# Antibody replacements against a Myxococcota SCP2 domain

The target was an SCP2 domain-containing protein from Myxococcota, possibly one domain of a longer chain.

Target sequence: MAETREFFEKYMPEKLVEKPNLVNEVKAVFRFDVTGAGIWVIDLKTPPGAVSEVVGDPPPADCVITVGKADWETVLDKPSYAMQLFMTGKLKASNIGLAMALQKILG

Starting antibody Fv: VH: EVQLVESGGDLVKPGGSLKLSCAASRFTFSSNAMSWVRQTPDKRLEWVATIFVDSSQTYYPDSVKGRFTISRDNAKNTLYLQMSSLRSEDTAMYYCARILPGDGIYWGQGTSVTVSS VL: DVVMTQTPLSLPVSLGDQASISCRSSQSVGPDDIFTLLHWYLQKPGQSPKVLMYKISNRASGVSDRFSGSGSGTDFTLKISRVEAEDLGVYFCSQRNLRSQTFGAGTKLELK

Predicted structure:
């Protein structure tokens, strides 16, 4: 899954249908600020879960993930790259524990 | 060749303070997360601190949290470990370490700290 | 809190022997984990530790193909097909995540 819009608009919605208990397992709202592409919210707090693109002011979230488009698409292609991006500050998460929990569920 | 040279190790009394330094060269220090790892006299290895590139993200085990502070000066290519409230169990060889994400860590030469009355 | 348990703590060998070192983690490490990684380090006498194997089965640069790493879940193994004198020292397994790192107690590979 190498394209940003395809991840948020196709892969994640399909994953929510495939795994209907994700909300009960995670109970958090994630906001992805993808520089050069857009801002998306993955709501795993309100059943049955939802993915939406932000139009206007970004809403608050339990975990805000910030990353550039090119780096994000590299992570979609090779997930292990995310550790390097975290340690160099190119990928930021406001709650690292929630980010790690999300990776284990999607993985 | 990557080079990490630790300094500042000394003999100190319990309750004392000490600041360790690590001079880094032959790699882009400002692009690497760094850590301190210690080796106790029984040869066991124990992680003591990690700092990410932007210095805002630091992590410690419970055994040193609140007593040790890791910091870095990217302009000087130098990593620091400020130690306070030292205890006899803090006696160890202290290694500066470059973190290679996915590949483990690259260790320096070490500096010796002894906490004794 | 991750605990790494190495066995044996001492492994006497003759040169040319096969050697096997075991490492058990209190938490699972899957092959697709990107934030929890298992590594092996070798500390030769009088030296600081050096990376030997990373991400379970990958050899660090310059490491002989006599070394192989395997395992999944909680059980991991480092094997040496033919021990040479330069292999002597203490082997540590380690589990590392974004926030923390833990090491096994070490296995001393030494001549009989």

The site was largely helical and hydrophobic. It included target Met83, Phe86 and Met87, together with Ile96 and Met100, bordered by polar residues such as Gln84 and Gln103. Numbering runs sequentially along each chain shown.

All structures and binding outcomes here were computed, not measured. Each mutant was compared with the baseline, meaning the best design up to that point.

1. Following heavy-chain p.Ala33Leu and p.Asp54Phe, the complex was predicted to be less stable. Ala33 in CDR-H1 had rested against target Met87, while Asp54 in CDR-H2 had only grazed target Lys92. The mutant had no reliable pose, so its contacts were unknown. Leucine may have crowded the methionine, but the two effects could not be separated.

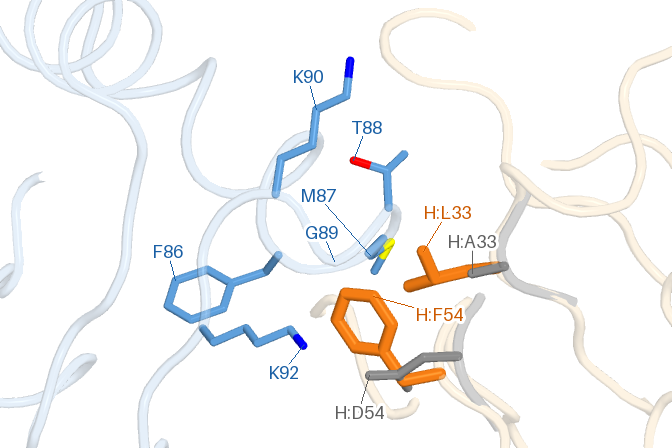
Heavy-chain p.Ala33Leu and p.Asp54Phe overlaid on the earlier pose near target Met87 and Lys92, with old side chains gray, new ones orange and target residues blue. In every panel, a dashed line is a polar contact in that particular model; only those that persist from model to model count as bonds in the text.

2. For heavy-chain p.Asp54Ile, the predicted strength of binding shrank. The model could not place this mutant with confidence. Although aspartate had hardly reached target Lys92, both hydrophobic substitutes removed a negative charge near that lysine, so a weak electrostatic attraction may have been lost.

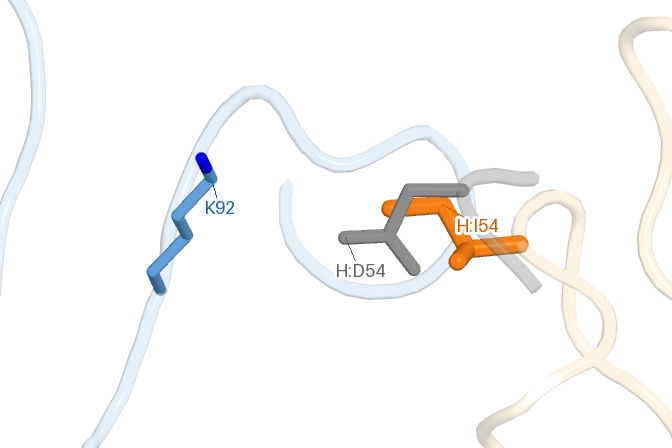
Heavy-chain p.Asp54Ile beside target Lys92.

3. With heavy-chain p.Phe52Met and p.Val53Gln, affinity was estimated to be lower than the baseline's. In CDR-H2, Phe52 had lain against target Phe86 and Met87. Val53 had touched target Thr88 and shared a backbone hydrogen bond with Met87. No dependable pose emerged; exchanging a flat ring and a compact branch for flexible chains may have loosened the fit.

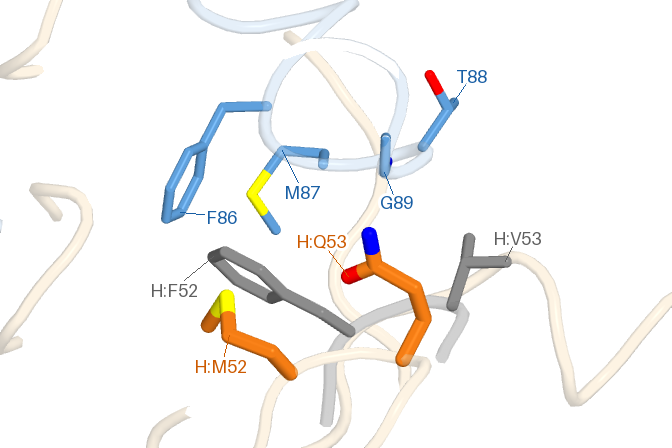
Heavy-chain p.Phe52Met and p.Val53Gln near target Phe86, Met87 and Thr88.

4. For heavy-chain p.Pro101Phe with light-chain p.Phe35Asn, we expected weaker binding than the baseline's. Pro101 in CDR-H3 had met target Met83 and Gln84, and Phe35 in CDR-L1 had spanned target Ala82, Met83, Phe86, Met100 and Gln103. The new arrangement was uncertain. A small amide seemed ill suited to that broad, greasy surface, though either replacement could have been responsible.

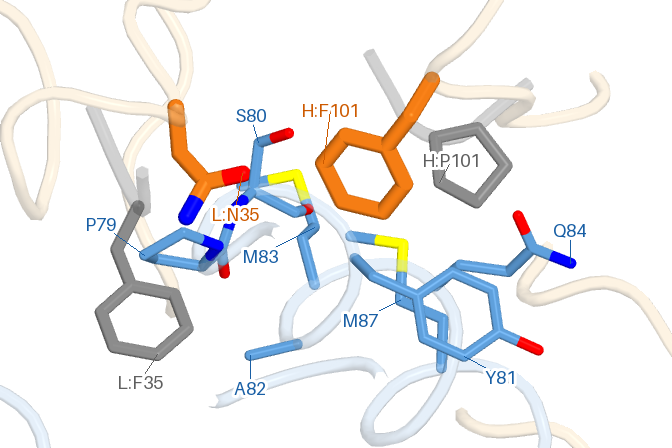
Heavy-chain p.Pro101Phe and light-chain p.Phe35Asn overlaid on the earlier pose near target Ala82, Met83 and Gln84.

5. Following light-chain p.Phe35Ser and p.Arg99Met, the modelled complex was less stable. Arg99 in CDR-L3 had leaned on target Ile96, and the mutant's contacts could not be established. Phe35 had again given way to a small polar residue, which suggested that its ring mattered, although neither mutant tested this alone.

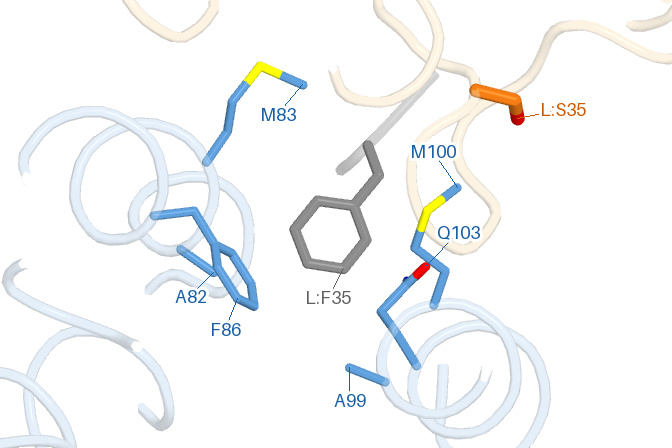
Light-chain p.Phe35Ser overlaid on the earlier pose among target Met83, Phe86, Met100 and Gln103.

6. For light-chain p.Asn97Phe, computed binding strength fell. Asn97 in CDR-L3 had sat against target Met100, and phenylalanine left the pose unresolved. Aromatic rings often pair well with methionine, but this position may have lacked room for one.

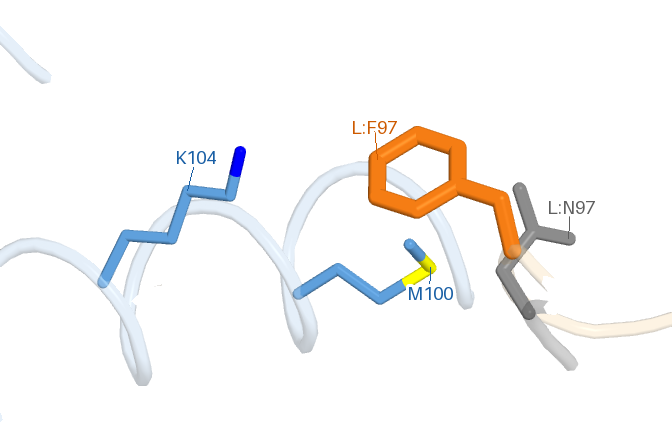
Light-chain p.Asn97Phe overlaid on the earlier pose near target Met100 and Lys104.

7. The affinity of the heavy-chain p.Ala33Gly and p.Ile99Pro mutant was estimated to be below the baseline's. Both Ala33 and the CDR-H3 residue Ile99 had pressed on target Met87, and no trustworthy pose was obtained after the change. Trimming both side chains may have left the methionine too little to rest on.

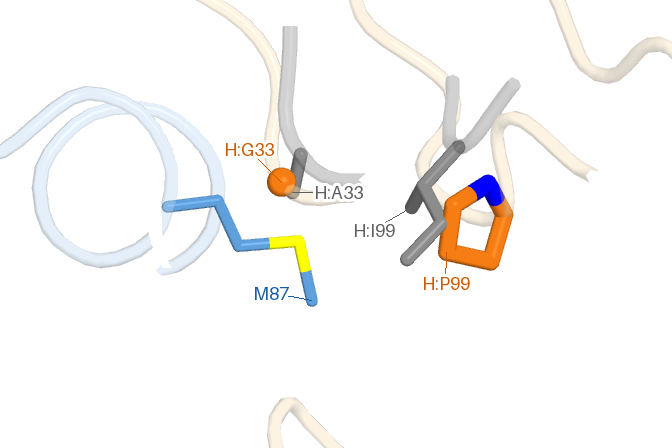
Heavy-chain p.Ala33Gly and p.Ile99Pro overlaid on the earlier pose at target Met87.

8. With heavy-chain p.Ala33Met and light-chain p.Leu37Phe, binding was expected to be weaker. Ala33 had contacted target Met87, and Leu37 in CDR-L1 had contacted target Met83. Both replacements added bulk at existing contacts. Crowding was therefore plausible, but without a reliable pose it could not be located.

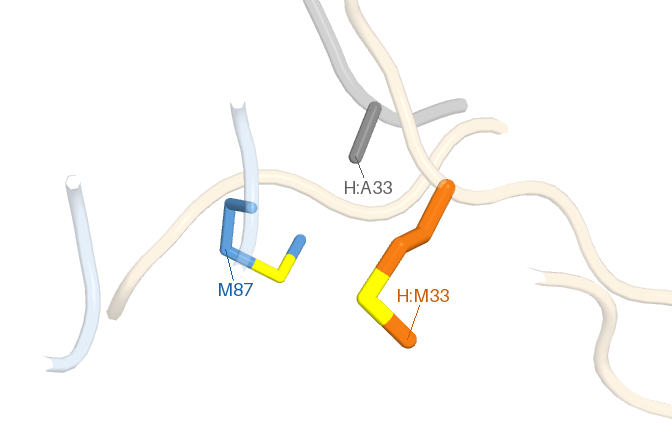
Heavy-chain p.Ala33Met beside target Met87.

9. Following heavy-chain p.Ser31Asp and p.Ile99Pro, the complex was predicted to be more stable, and both were carried into the baseline. Ser31 in CDR-H1 had brushed target Thr88, whereas aspartate brushed Met87 as well. Pro99 kept isoleucine's contact with Met87, and heavy-chain Val53 gained one with target Gly89. Proline may have stiffened CDR-H3. Its presence here also cast suspicion on Gly33 in mutant 7.

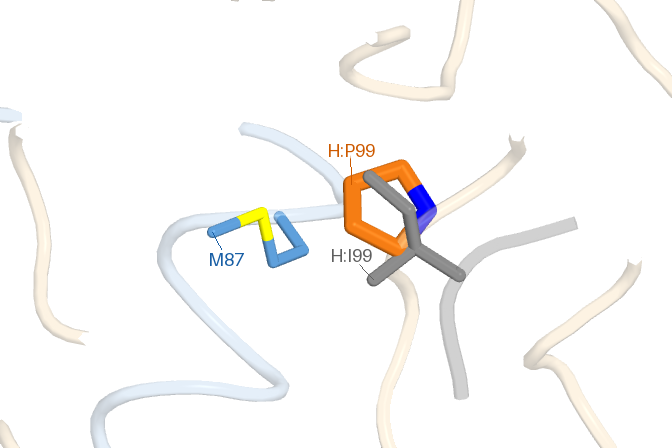
Heavy-chain p.Ile99Pro beside target Met87.

10. For light-chain p.Asn97Phe with p.Leu98Phe, predicted binding strength dropped sharply. Asn97 had touched target Met100, while its CDR-L3 neighbor Leu98 had nestled among target Met83, Phe86, Ile96 and Met100. The mutant could not be positioned reliably. Phe97 had already been unfavorable alone, and a second ring may have overfilled the space.

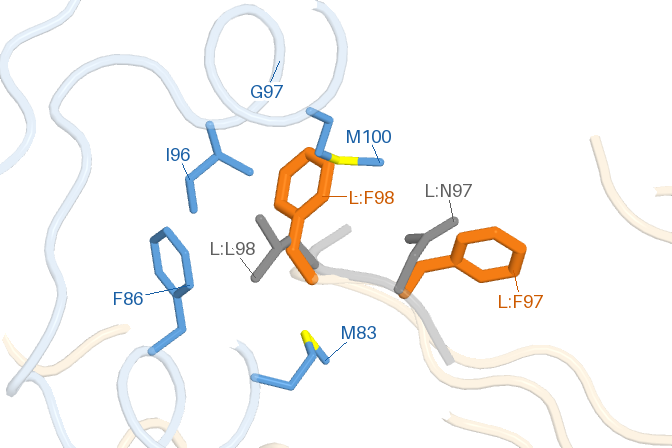
Light-chain p.Asn97Phe and p.Leu98Phe overlaid on the earlier pose near target Met83, Phe86, Ile96 and Met100.

11. The light-chain p.Arg99Tyr mutant's affinity was estimated to be higher, and it became the baseline. Arginine had reached only target Ile96, but tyrosine lay against both Ile96 and Met100. Light-chain Phe35 also recovered its contact with target Met83. A broad, uncharged ring probably covered this hydrophobic patch better than a flexible, charged side chain.

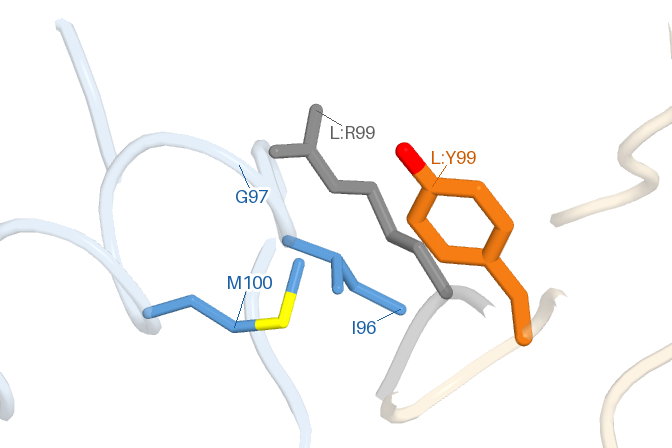
Light-chain p.Arg99Tyr near target Ile96, Gly97 and Met100.

12. For heavy-chain p.Ala33Gly with p.Pro99Leu, we expected weaker binding than the baseline's. Gly33 retained alanine's backbone hydrogen bond to target Met87 but lost the packing contact. Leu99 pressed on Met87, which proline by then only skimmed, yet this did not compensate. Losing the alanine methyl group, the proline's rigidity or both could have explained the result.

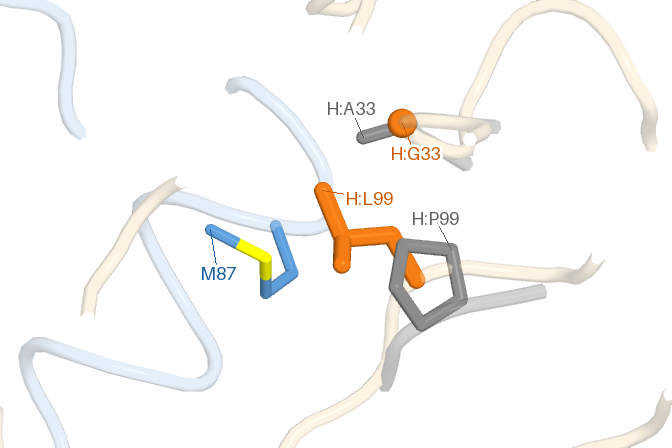
Heavy-chain p.Ala33Gly and p.Pro99Leu around target Met87.

13. Following light-chain p.Leu98Tyr, the modelled complex was much less stable. Leucine had been surrounded by target Met83, Phe86, Met87, Ile96 and Met100, and tyrosine gave no credible pose. This single replacement suggested a snug hydrophobic hollow, unable to take the same side chain that had helped one position along.

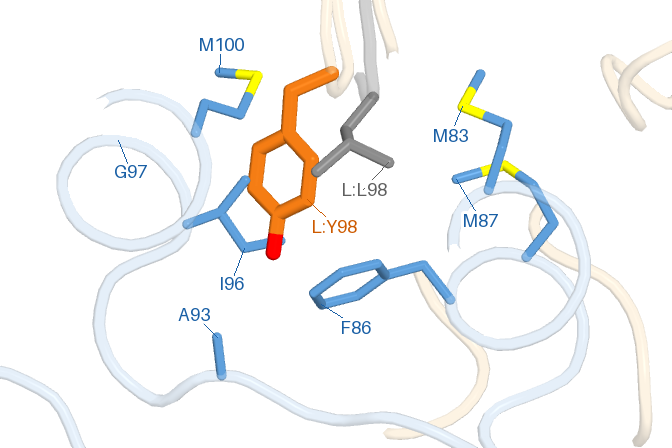
Light-chain p.Leu98Tyr overlaid on the earlier pose among target Met83, Phe86, Met87, Ile96 and Met100.

14. For light-chain p.Arg96Asn, computed binding strength shrank greatly. Arg96 in CDR-L3 had lain against target Met83, and the mutant's pose was indeterminate. Asparagine lacks arginine's long hydrocarbon stem, but that one contact did not readily explain so large a loss. The arginine may also have supported the loop's shape.

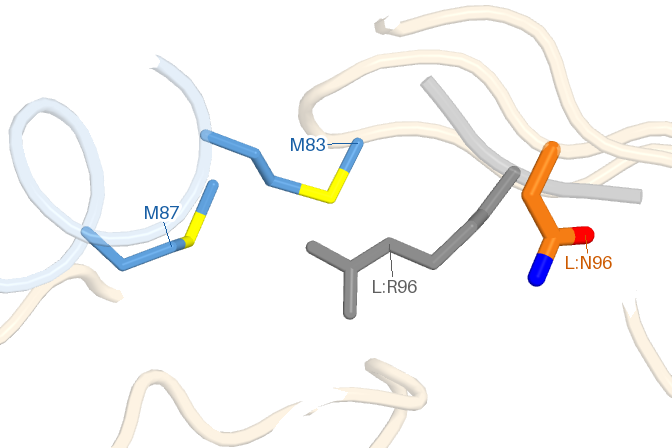
Light-chain p.Arg96Asn near target Met83 and Met87.

15. With heavy-chain p.Pro101Thr and light-chain p.Leu98Lys, estimated affinity was far below the baseline's. Pro101 had fitted against target Met83, Gln84 and Met87, and Leu98 had filled the hydrophobic hollow. No convincing pose was found. Burying a lysine charge there would probably be costly, although threonine could have contributed too.

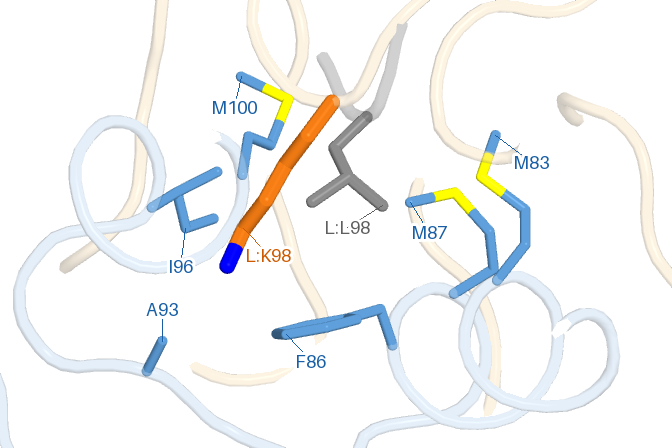
Light-chain p.Leu98Lys overlaid on the earlier pose among target Met83, Phe86, Ile96 and Met100.

16. For heavy-chain p.Pro101Ala with light-chain p.Leu98Ile, binding was expected to be weaker. Alanine gave up proline's packing and only grazed target Gln84 and Thr88, while isoleucine kept leucine's contacts except for target Met87. Heavy-chain Pro99 moved against Met87, but heavy-chain Val53 left Thr88. Light-chain Asp32 lost its backbone hydrogen bond to target Gln103, and light-chain Asp33 its contact with target Lys104. Modest changes in shape seemed to spread across the interface.

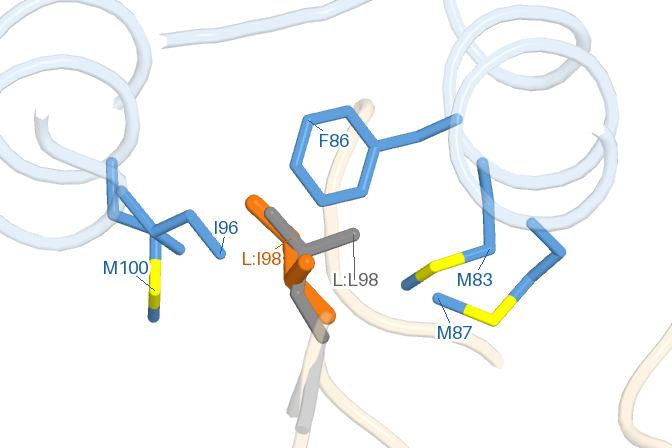
Light-chain p.Leu98Ile among target Met83, Phe86, Met87, Ile96 and Met100.

17. Following heavy-chain p.Asp31Ser and p.Gly102Asp, the complex was predicted to be more stable, and this mutant became the baseline. The restored Ser31 brushed target Met87 and Thr88 just as aspartate had. In CDR-H3, Gly102 had made no consistent contact, whereas Asp102 lightly touched target Gln84. Heavy-chain Val53 lost its contact with Thr88. These small shifts did not explain the gain, though replacing glycine may have steadied the loop.

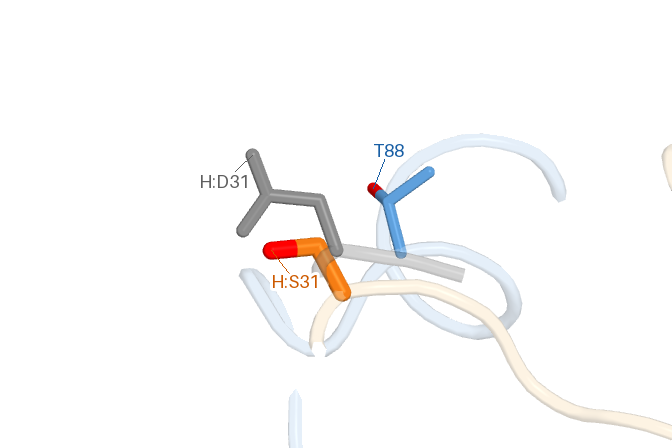
Heavy-chain p.Asp31Ser beside target Thr88.

18. For heavy-chain p.Pro101Phe, the predicted strength of binding declined. Proline had contacted target Met83, Gln84 and Met87, but phenylalanine kept only Gln84. Light-chain Arg96 also lost Met83, although heavy-chain Val53 regained target Thr88. Proline's compact ring apparently fitted against the two methionines in a way that none of its substitutes was seen to match.

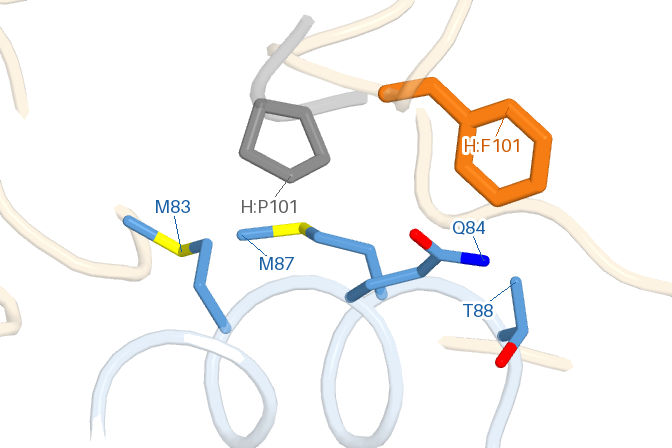
Heavy-chain p.Pro101Phe near target Met83, Gln84, Met87 and Thr88.

The best design overall was mutant 17, which differed from the start by heavy-chain p.Ile99Pro and p.Gly102Asp and light-chain p.Arg99Tyr. It was predicted to bind far better than the starting antibody, with moderate confidence in the modelled interface.

Final antibody Fv: VH: EVQLVESGGDLVKPGGSLKLSCAASRFTFSSNAMSWVRQTPDKRLEWVATIFVDSSQTYYPDSVKGRFTISRDNAKNTLYLQMSSLRSEDTAMYYCARPLPDDGIYWGQGTSVTVSS VL: DVVMTQTPLSLPVSLGDQASISCRSSQSVGPDDIFTLLHWYLQKPGQSPKVLMYKISNRASGVSDRFSGSGSGTDFTLKISRVEAEDLGVYFCSQRNLYSQTFGAGTKLELK

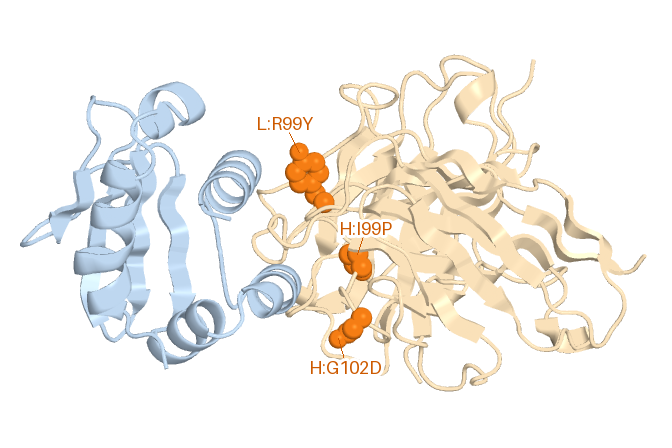
The final complex, with the target pale blue, the antibody pale orange and side chains that differ from the start as orange spheres.

The predictions favored close-fitting, mostly hydrophobic cover for target Met83, Phe86, Met87, Ile96 and Met100. On the light chain, this meant leucine at 98 in the hollow, phenylalanine at 35 beside it, tyrosine at 99 over Ile96 and Met100, and the long arginine at 96 against Met83. On the heavy chain, it meant compact Ala33 and Pro101 against Met87, with aromatic Phe52 alongside. Heavy-chain Pro99 and Asp102 were favored too, though neither was tested alone. At the polar rim, the final model had backbone hydrogen bonds from light-chain Asp32 and Ile34 to target Gln103, and a salt bridge from light-chain Asp33 to target Lys104.

The predictions disfavored aromatic rings at light-chain 97 and 98 or heavy-chain 101, asparagine at light-chain 96, and hydrophobic residues at heavy-chain 54. On evidence from paired replacements only, they also argued against resizing heavy-chain Ala33, making light-chain 35 small and polar, or placing a charge in the hollow.